The nanobody covered one face of a conjugal transfer protein from an Anaerolineae bacterium. This surface comprised an exposed strand edge, a glutamate-rich helix, and a neighbouring strand and loop bearing methionine, proline and arginine side chains. All structures and effects described here were predicted computationally, and none was tested by experiment.

Target sequence: MYSTKCSSCSQPITLKTEEIREAVAEAEAQNFTHYQMPCPKCRRPVKIPVKLLKLKLPRQTSEPASEPGSESK

Starting nanobody: QVQLQESGGGLVQPGGSLRLSCAASGSISRNAAMGWYRQTPGNQRELVATIFATGSTRYADSLKGRFTISRENAENTVYLQMNSLKPEDTAIYYCKYMWVDHHGILESYWGQGTQVTVSS

The two are predicted to dock like this:
Amino acid sequence: MYSTKCSSCSQPITLKTEEIREAVAEAEAQNFTHYQMPCPKCRRPVKIPVKLLKLKLPRQTSEPASEPGSESK
Amino acid sequence: QVQLQESGGGLVQPGGSLRLSCAASGSISRNAAMGWYRQTPGNQRELVATIFATGSTRYADSLKGRFTISRENAENTVYLQMNSLKPEDTAIYYCKYMWVDHHGILESYWGQGTQVTVSS
């Protein structure tokens, strides 16, 4: 899991591993440096550095060739 | 808990326009962001556009200027206006609904997809 705070209102928010995996796949496919998600309090976009999300993935280097995004098909 | 119903896909000639719709129902949240993604055979799903409850938007850089996402404020319905369509825009377009639950955890839901085909 990855936990952070909304930069606008400090509301705590959490991403589970599956959401982290999807966010990294989306960002890598489009060369985004930040993932965006809604804040539950102020509803503004919360911007999360993709490199921080990558650090929270529990996978080993022997992961199957499937990309995280292909799981959601 | 959230059901998504997509519509508006179809066949269109190059240079044409289409408007996609996605309606969310069930356990609806005012904090939700909604968006459109697309996927072609053999490729991963890519972002087209996202709109947040505040009206803030994000677009894929390559699609900027041709596609417009909009949202009905009183409804959980989003639209994707696609103009100046090219054969490269041929894909299955998926609606995504993402929100943060009462535990502070991000949840996502996906539609079934609607086919858009741009061919002369």
């Amino acid at each position: 899991m990855y936990s952070t705070k909304c930069s606008s209102c400090s509301q705590p928010i959490t991403l589970k591993t599956e959401e982290i995996r999807e966010a990294v796949a989306e960002a890598e496919a489009q060369n985004f440096t930040h993932y965006q998600m809604p804040c539950p309090k102020c509803r503004r976009p919360v911007k999360i550095p993709v490199k921080l999300l990558k650090l929270k993935l529990p996978r080993q280097t022997s992961e199957p060739a499937s990309e995280p995004g292909s799981e959601s098909k | 808990q959230v059901q998504l119903q997509e519509s508006g896909g179809g066949l269109v000639q190059p240079g044409g326009s289409l408007r996609l719709s996605c309606a969310a129902s069930g356990s609806i949240s005012r904090n939700a962001a909604m968006g459109w993604y697309r996927q072609t055979p053999g490729n991963q799903r890519e972002l087209v556009a996202t709109i947040f409850a505040t009206g803030s938007t994000r677009y894929a850089d390559s699609l900027k200027g041709r596609f417009t996402i909009s949202r009905e404020n009183a409804e959980n319905t989003v639209y994707l206006q696609m103009n100046s369509l090219k054969p490269e825009d041929t894909a299955i377009y998926y609606c995504k609904y993402m929100w943060v639950d009462h535990h502070g955890i991000l949840e996502s839901y996906w539609g079934q997809g609607t086919q858009v085909t741009v061919s002369s």

Residues were numbered sequentially along each chain, not by an antibody convention. Each round edited the reference, meaning the best binder so far, and was compared with it.

In the first round, computed binding for T54D/S56T/I105E was about unaltered. In CDR2, D54 stayed against target R43 and R44, adding a backbone hydrogen bond to R43, while T56 still rested on target P45. In CDR3, E105 formed a salt bridge with target K16. Binder L47 lost a hydrogen bond to target Q30, so gains and losses may have cancelled. The starting design remained the reference.

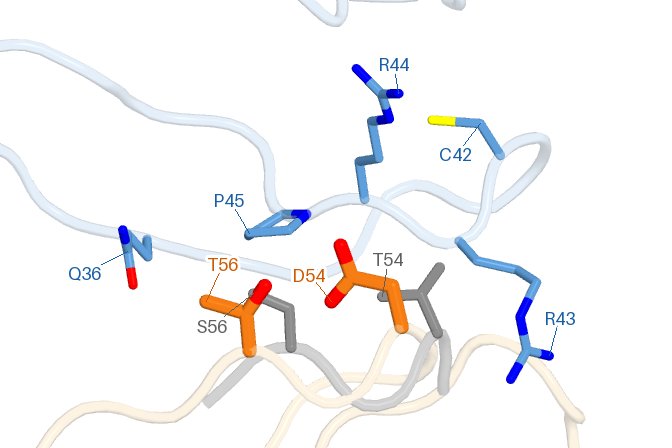
T54D/S56T near target R43, R44 and P45, with old side chains gray, new ones orange and target residues blue. Here and below, any dashes link polar atoms that lie close in one sampled model; some don't hold up in repeat predictions, and the text doesn't count them.

Introducing R58Y into CDR2 roughly preserved the predicted affinity. Tyrosine lay against target F32 and Q36 as arginine had, but lacked its hydrogen bond to the backbone of target H34. A new bond between binder K96 and target Y35 possibly compensated. The edit was not kept.

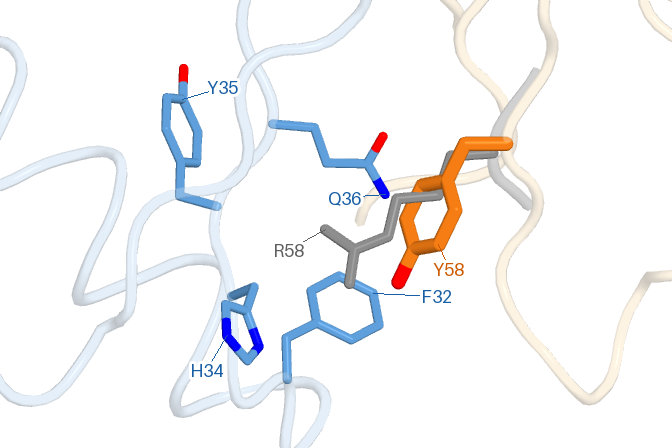
R58Y beside target F32, H34 and Q36.

Under F52Q/M98L/S108L, modelled binding was far worse, and the binder could not be placed reliably. In the reference, F52 of CDR2 covered target Q36, M37, P38 and P45, while in CDR3, M98 touched target M37 and P38 and S108 hydrogen-bonded to target E19. Polar glutamine probably suited the largely nonpolar patch poorly, although the edits could not be separated.

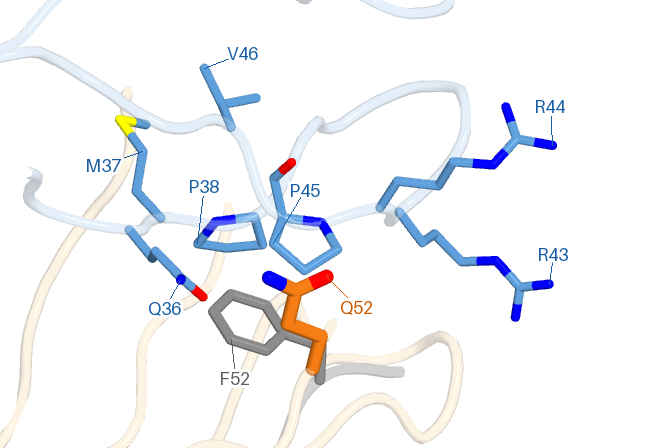
F52Q laid onto the earlier design's pose, near target Q36, M37, P38 and P45.

Judged against the reference, the F52A/S56D/S108T variant had a looser predicted hold. A52 and D56 merely grazed target R43, giving up the contacts of the phenylalanine ring and the serine, whereas T108 preserved the hydrogen bond to target E19. Uncovering the patch around target P38 and P45 was the likeliest cost.

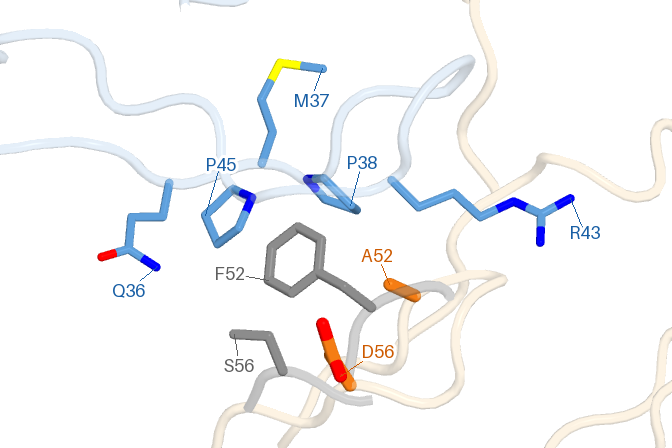
F52A/S56D near target P38, R43 and P45.

The computation for Y59N gave tighter binding. Neither tyrosine nor asparagine at this CDR2 position made lasting contact with the target, so the contacts did not explain the gain. This variant became the reference.

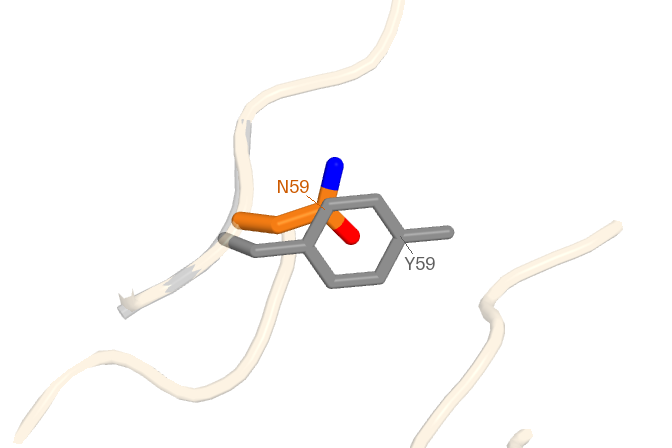
Y59N, with no target residue close enough to be drawn.

Introducing A33I/N59Y sharply lowered the predicted affinity. In CDR1, I33 touched target P38 just as alanine had, while binder E46 and L47 lost contacts with target Q30. Reverting position 59 undid the preceding gain, but the size of the decline suggested that the branched isoleucine also fitted poorly.

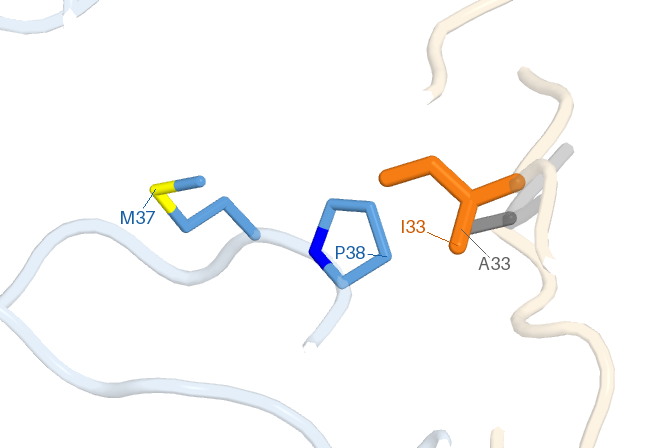
A33I beside target M37 and P38.

Under G104Y/E107R, binding was expected to be better. In CDR3, Y104 retained glycine's backbone hydrogen bond to target T14 and laid its ring against target Q11 and P40. Position 107 made only glancing contact before and after. The added aromatic surface offered a plausible explanation, though removing a negative charge near target E19 may also have helped. Both edits were carried forward.

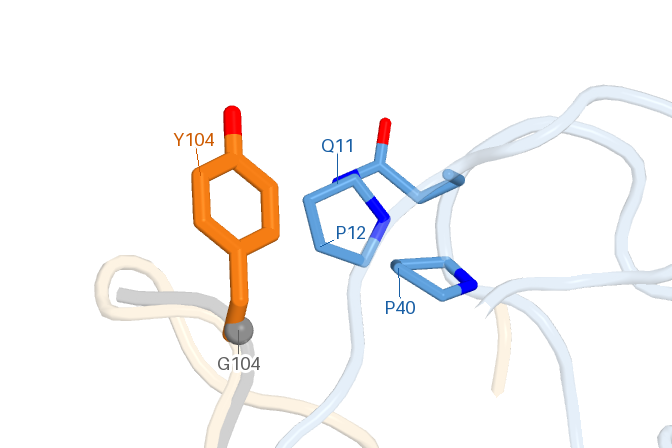
G104Y with target Q11, P12 and P40.

Relative to this new reference, the modelled hold of F52A/V100M was far looser, and no dependable binding arrangement emerged. The edits removed the ring over target P38 and lengthened a CDR3 valine that had fitted against target I13 and P40. Because an earlier F52A variant had still docked, methionine may have compounded the loss.

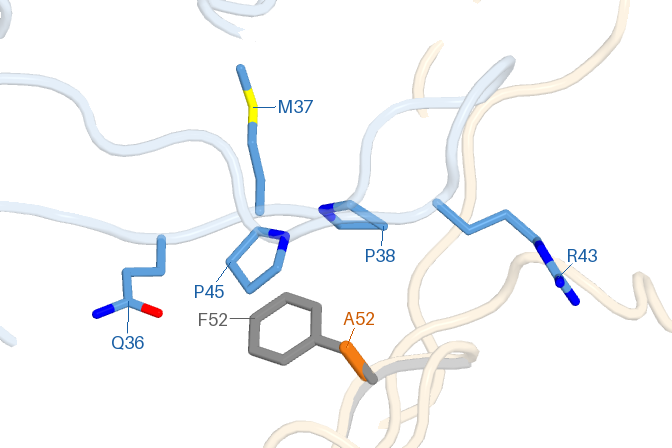
F52A laid onto the earlier design's pose, near target M37, P38 and P45.

For A33S/S108Y, computed binding was weaker. S33 still touched target P38, but placed a hydroxyl beside a nonpolar ring. Y108 lay against target E19 and E22 without serine's hydrogen bond, and binder L106 lost contact with target E19. Either edit could have been responsible.

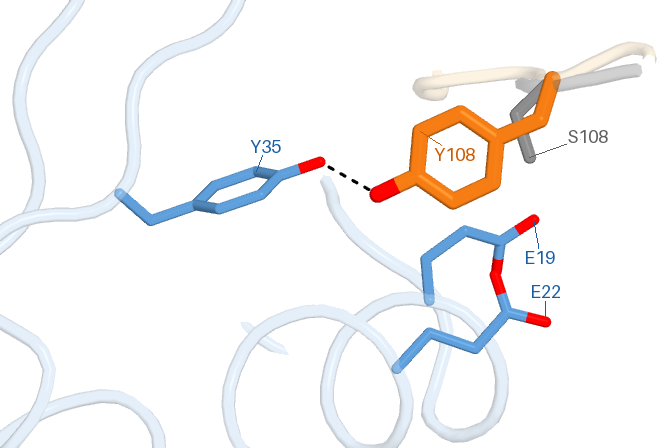
S108Y near target E19, E22 and Y35.

Introducing N31T/V100P greatly reduced the predicted affinity, and the binder adopted a different pose. N31 in CDR1 and V100 had both touched target P40. Afterwards T31 had no stable partner and P100 lay against target F32. Proline restricts the backbone and may have reshaped CDR3, although its effect was not isolated.

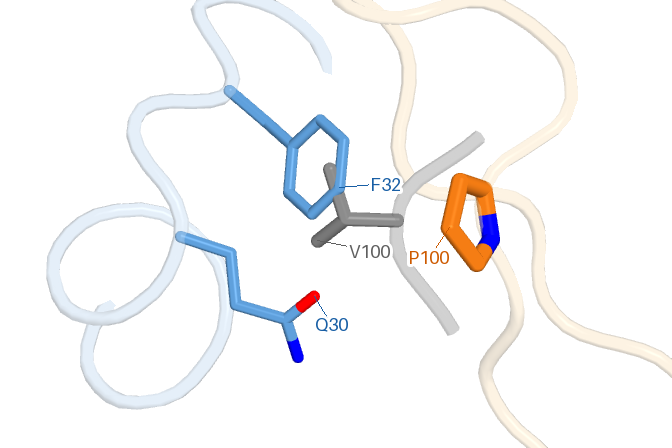
V100P near target Q30 and F32, with the old binder laid onto the new pose.

Under L106W/S108T, predicted binding was much worse. In CDR3, W106 kept leucine's backbone bond to target T14 and its contacts with target L15, E19 and M37, and also reached target Y35 and P38. T108 bonded to target E22 instead of E19. Binder N31 and S56, however, lost touch with target P40 and P45, respectively, suggesting that the bulky indole unsettled the wider interface.

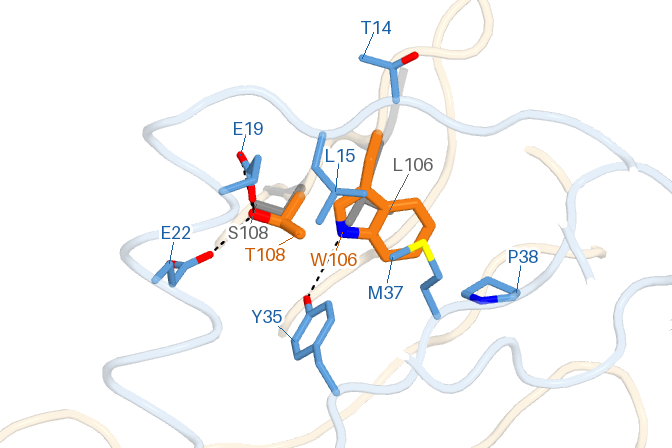
L106W/S108T among target L15, E19, E22, Y35 and M37.

Compared with the reference, A33W/T54D/I105L had a firmer predicted hold. W33 spanned target M37 and P38, where alanine had reached only P38, and L105 added target T14 to the existing K16 contact. D54 only brushed target R43, but neighbouring binder A53 gained a backbone hydrogen bond to it. Framework R45 also bonded to the backbone of S66 in the target's C-terminal tail. Broader nonpolar coverage plausibly contributed, and all three edits entered the reference together.

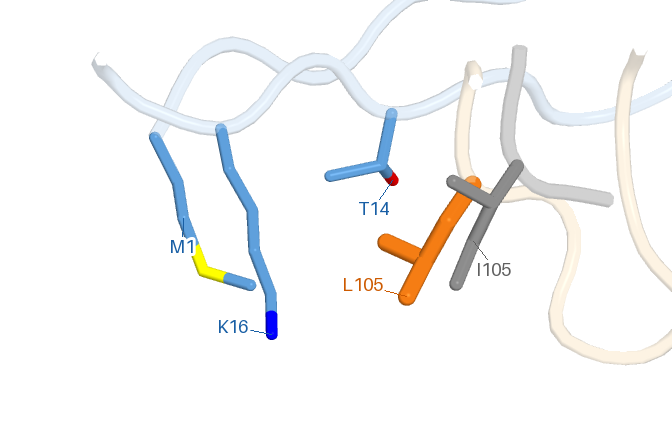
I105L with target M1, T14 and K16.

The computation for W33T/L105E/R107E indicated far weaker binding, with a shifted pose. T33 no longer reached target M37, and E105 left target K16. In the reference, R107 had formed a salt bridge with E71 and a hydrogen bond to the backbone of S72, both in the target's tail. E107 paired with target K16 instead, which apparently could not make up for the combined losses.

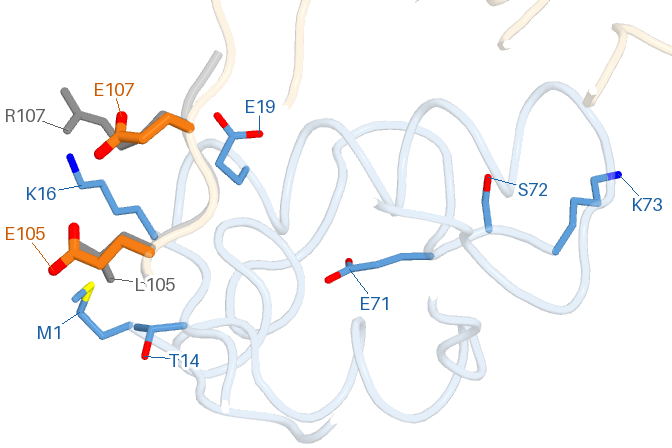
L105E/R107E near target T14, K16, E71 and S72.

Introducing Y104N/L105I/R107H lowered the modelled affinity substantially. N104 preserved the backbone bond to target T14 and hydrogen-bonded to target Q11, but offered less surface than tyrosine. I105 lost leucine's contact with target T14. H107, shorter than arginine and mostly uncharged, lost target E71 and S72, and other tail contacts disappeared too. Backbone pairing alone thus seemed insufficient to sustain the predicted binding.

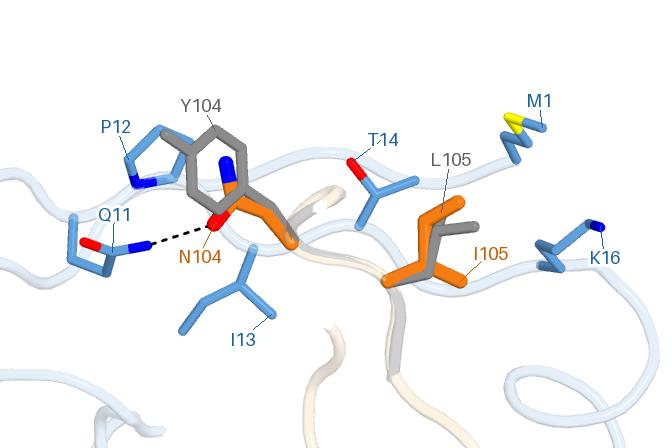
Y104N/L105I along target Q11, P12, T14 and K16.

Under W33F alone, predicted binding was far worse. Phenylalanine still touched target M37 and P38, yet binder A53 lost its contact with target P38 and its bond to target R43, and binder R45 released target S66. The larger indole may have been supporting the placement of CDR2, a role that another aromatic ring did not fill.

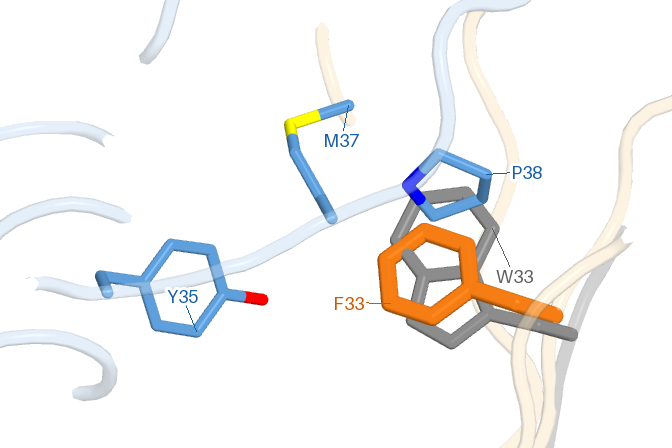
W33F beside target Y35, M37 and P38.

Set against the reference, R58Y/L106F/S108L was predicted to hold far more loosely, and its pose moved. Y58 again lacked the bond to target H34. F106 kept leucine's contacts and added target M37, while L108 touched target E22 and lost the backbone pairing that S108 had by then made with target S72. Since R58Y had been neutral in an earlier background, the CDR3 edits were the likelier cause.

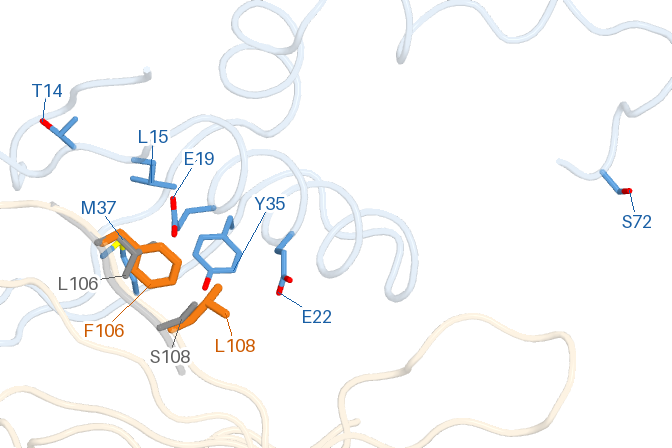
L106F/S108L near target L15, E19, E22, M37 and S72.

The best design overall was therefore the reference established in round 12, carrying A33W/T54D/Y59N/G104Y/I105L/E107R. Its interface was modelled with confidence, and its predicted binding was far better than that of the starting nanobody.

Final nanobody: QVQLQESGGGLVQPGGSLRLSCAASGSISRNAWMGWYRQTPGNQRELVATIFADGSTRNADSLKGRFTISRENAENTVYLQMNSLKPEDTAIYYCKYMWVDHHYLLRSYWGQGTQVTVSS

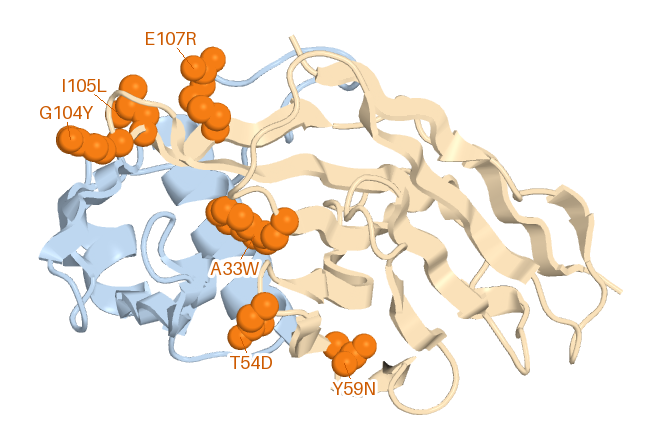
The final complex, with the target pale blue, the binder pale orange and side chains differing from the start as orange spheres.

Taken together, the predictions favored a binder that paired its CDR3 backbone with target T14 through positions 104 and 106, and covered the nonpolar surface around target M37, P38 and P40. Tryptophan at binder position 33 had the most direct support, since even phenylalanine could not replace it. The favored design also had tyrosine at 104 against target Q11 and P12, leucine at 105 against target T14 and K16, valine at 100 against target P40, and phenylalanine at 52 against target Q36. Asparagine was preferred to tyrosine at 59, for no evident structural reason.

On the acidic parts of the target, the models favored arginine at binder position 107, facing target E71, and a small serine at 108. The unedited binder residues Y37 and K96 supplied polar partners for target E26 and E22, respectively. The tail contacts deserved particular caution, because a segment so rich in serine, proline and glutamate may well be flexible.

The predictions argued against small or polar replacements for binder F52, aromatic residues at 106, methionine or proline at 100, and bulky side chains at 108, although each was examined only alongside other edits. Additional salt bridges to target K16 brought no evident benefit. What the models favored was side chains sized to their patch of the target, leaving the neighbouring loops and their backbone hydrogen bonds in place.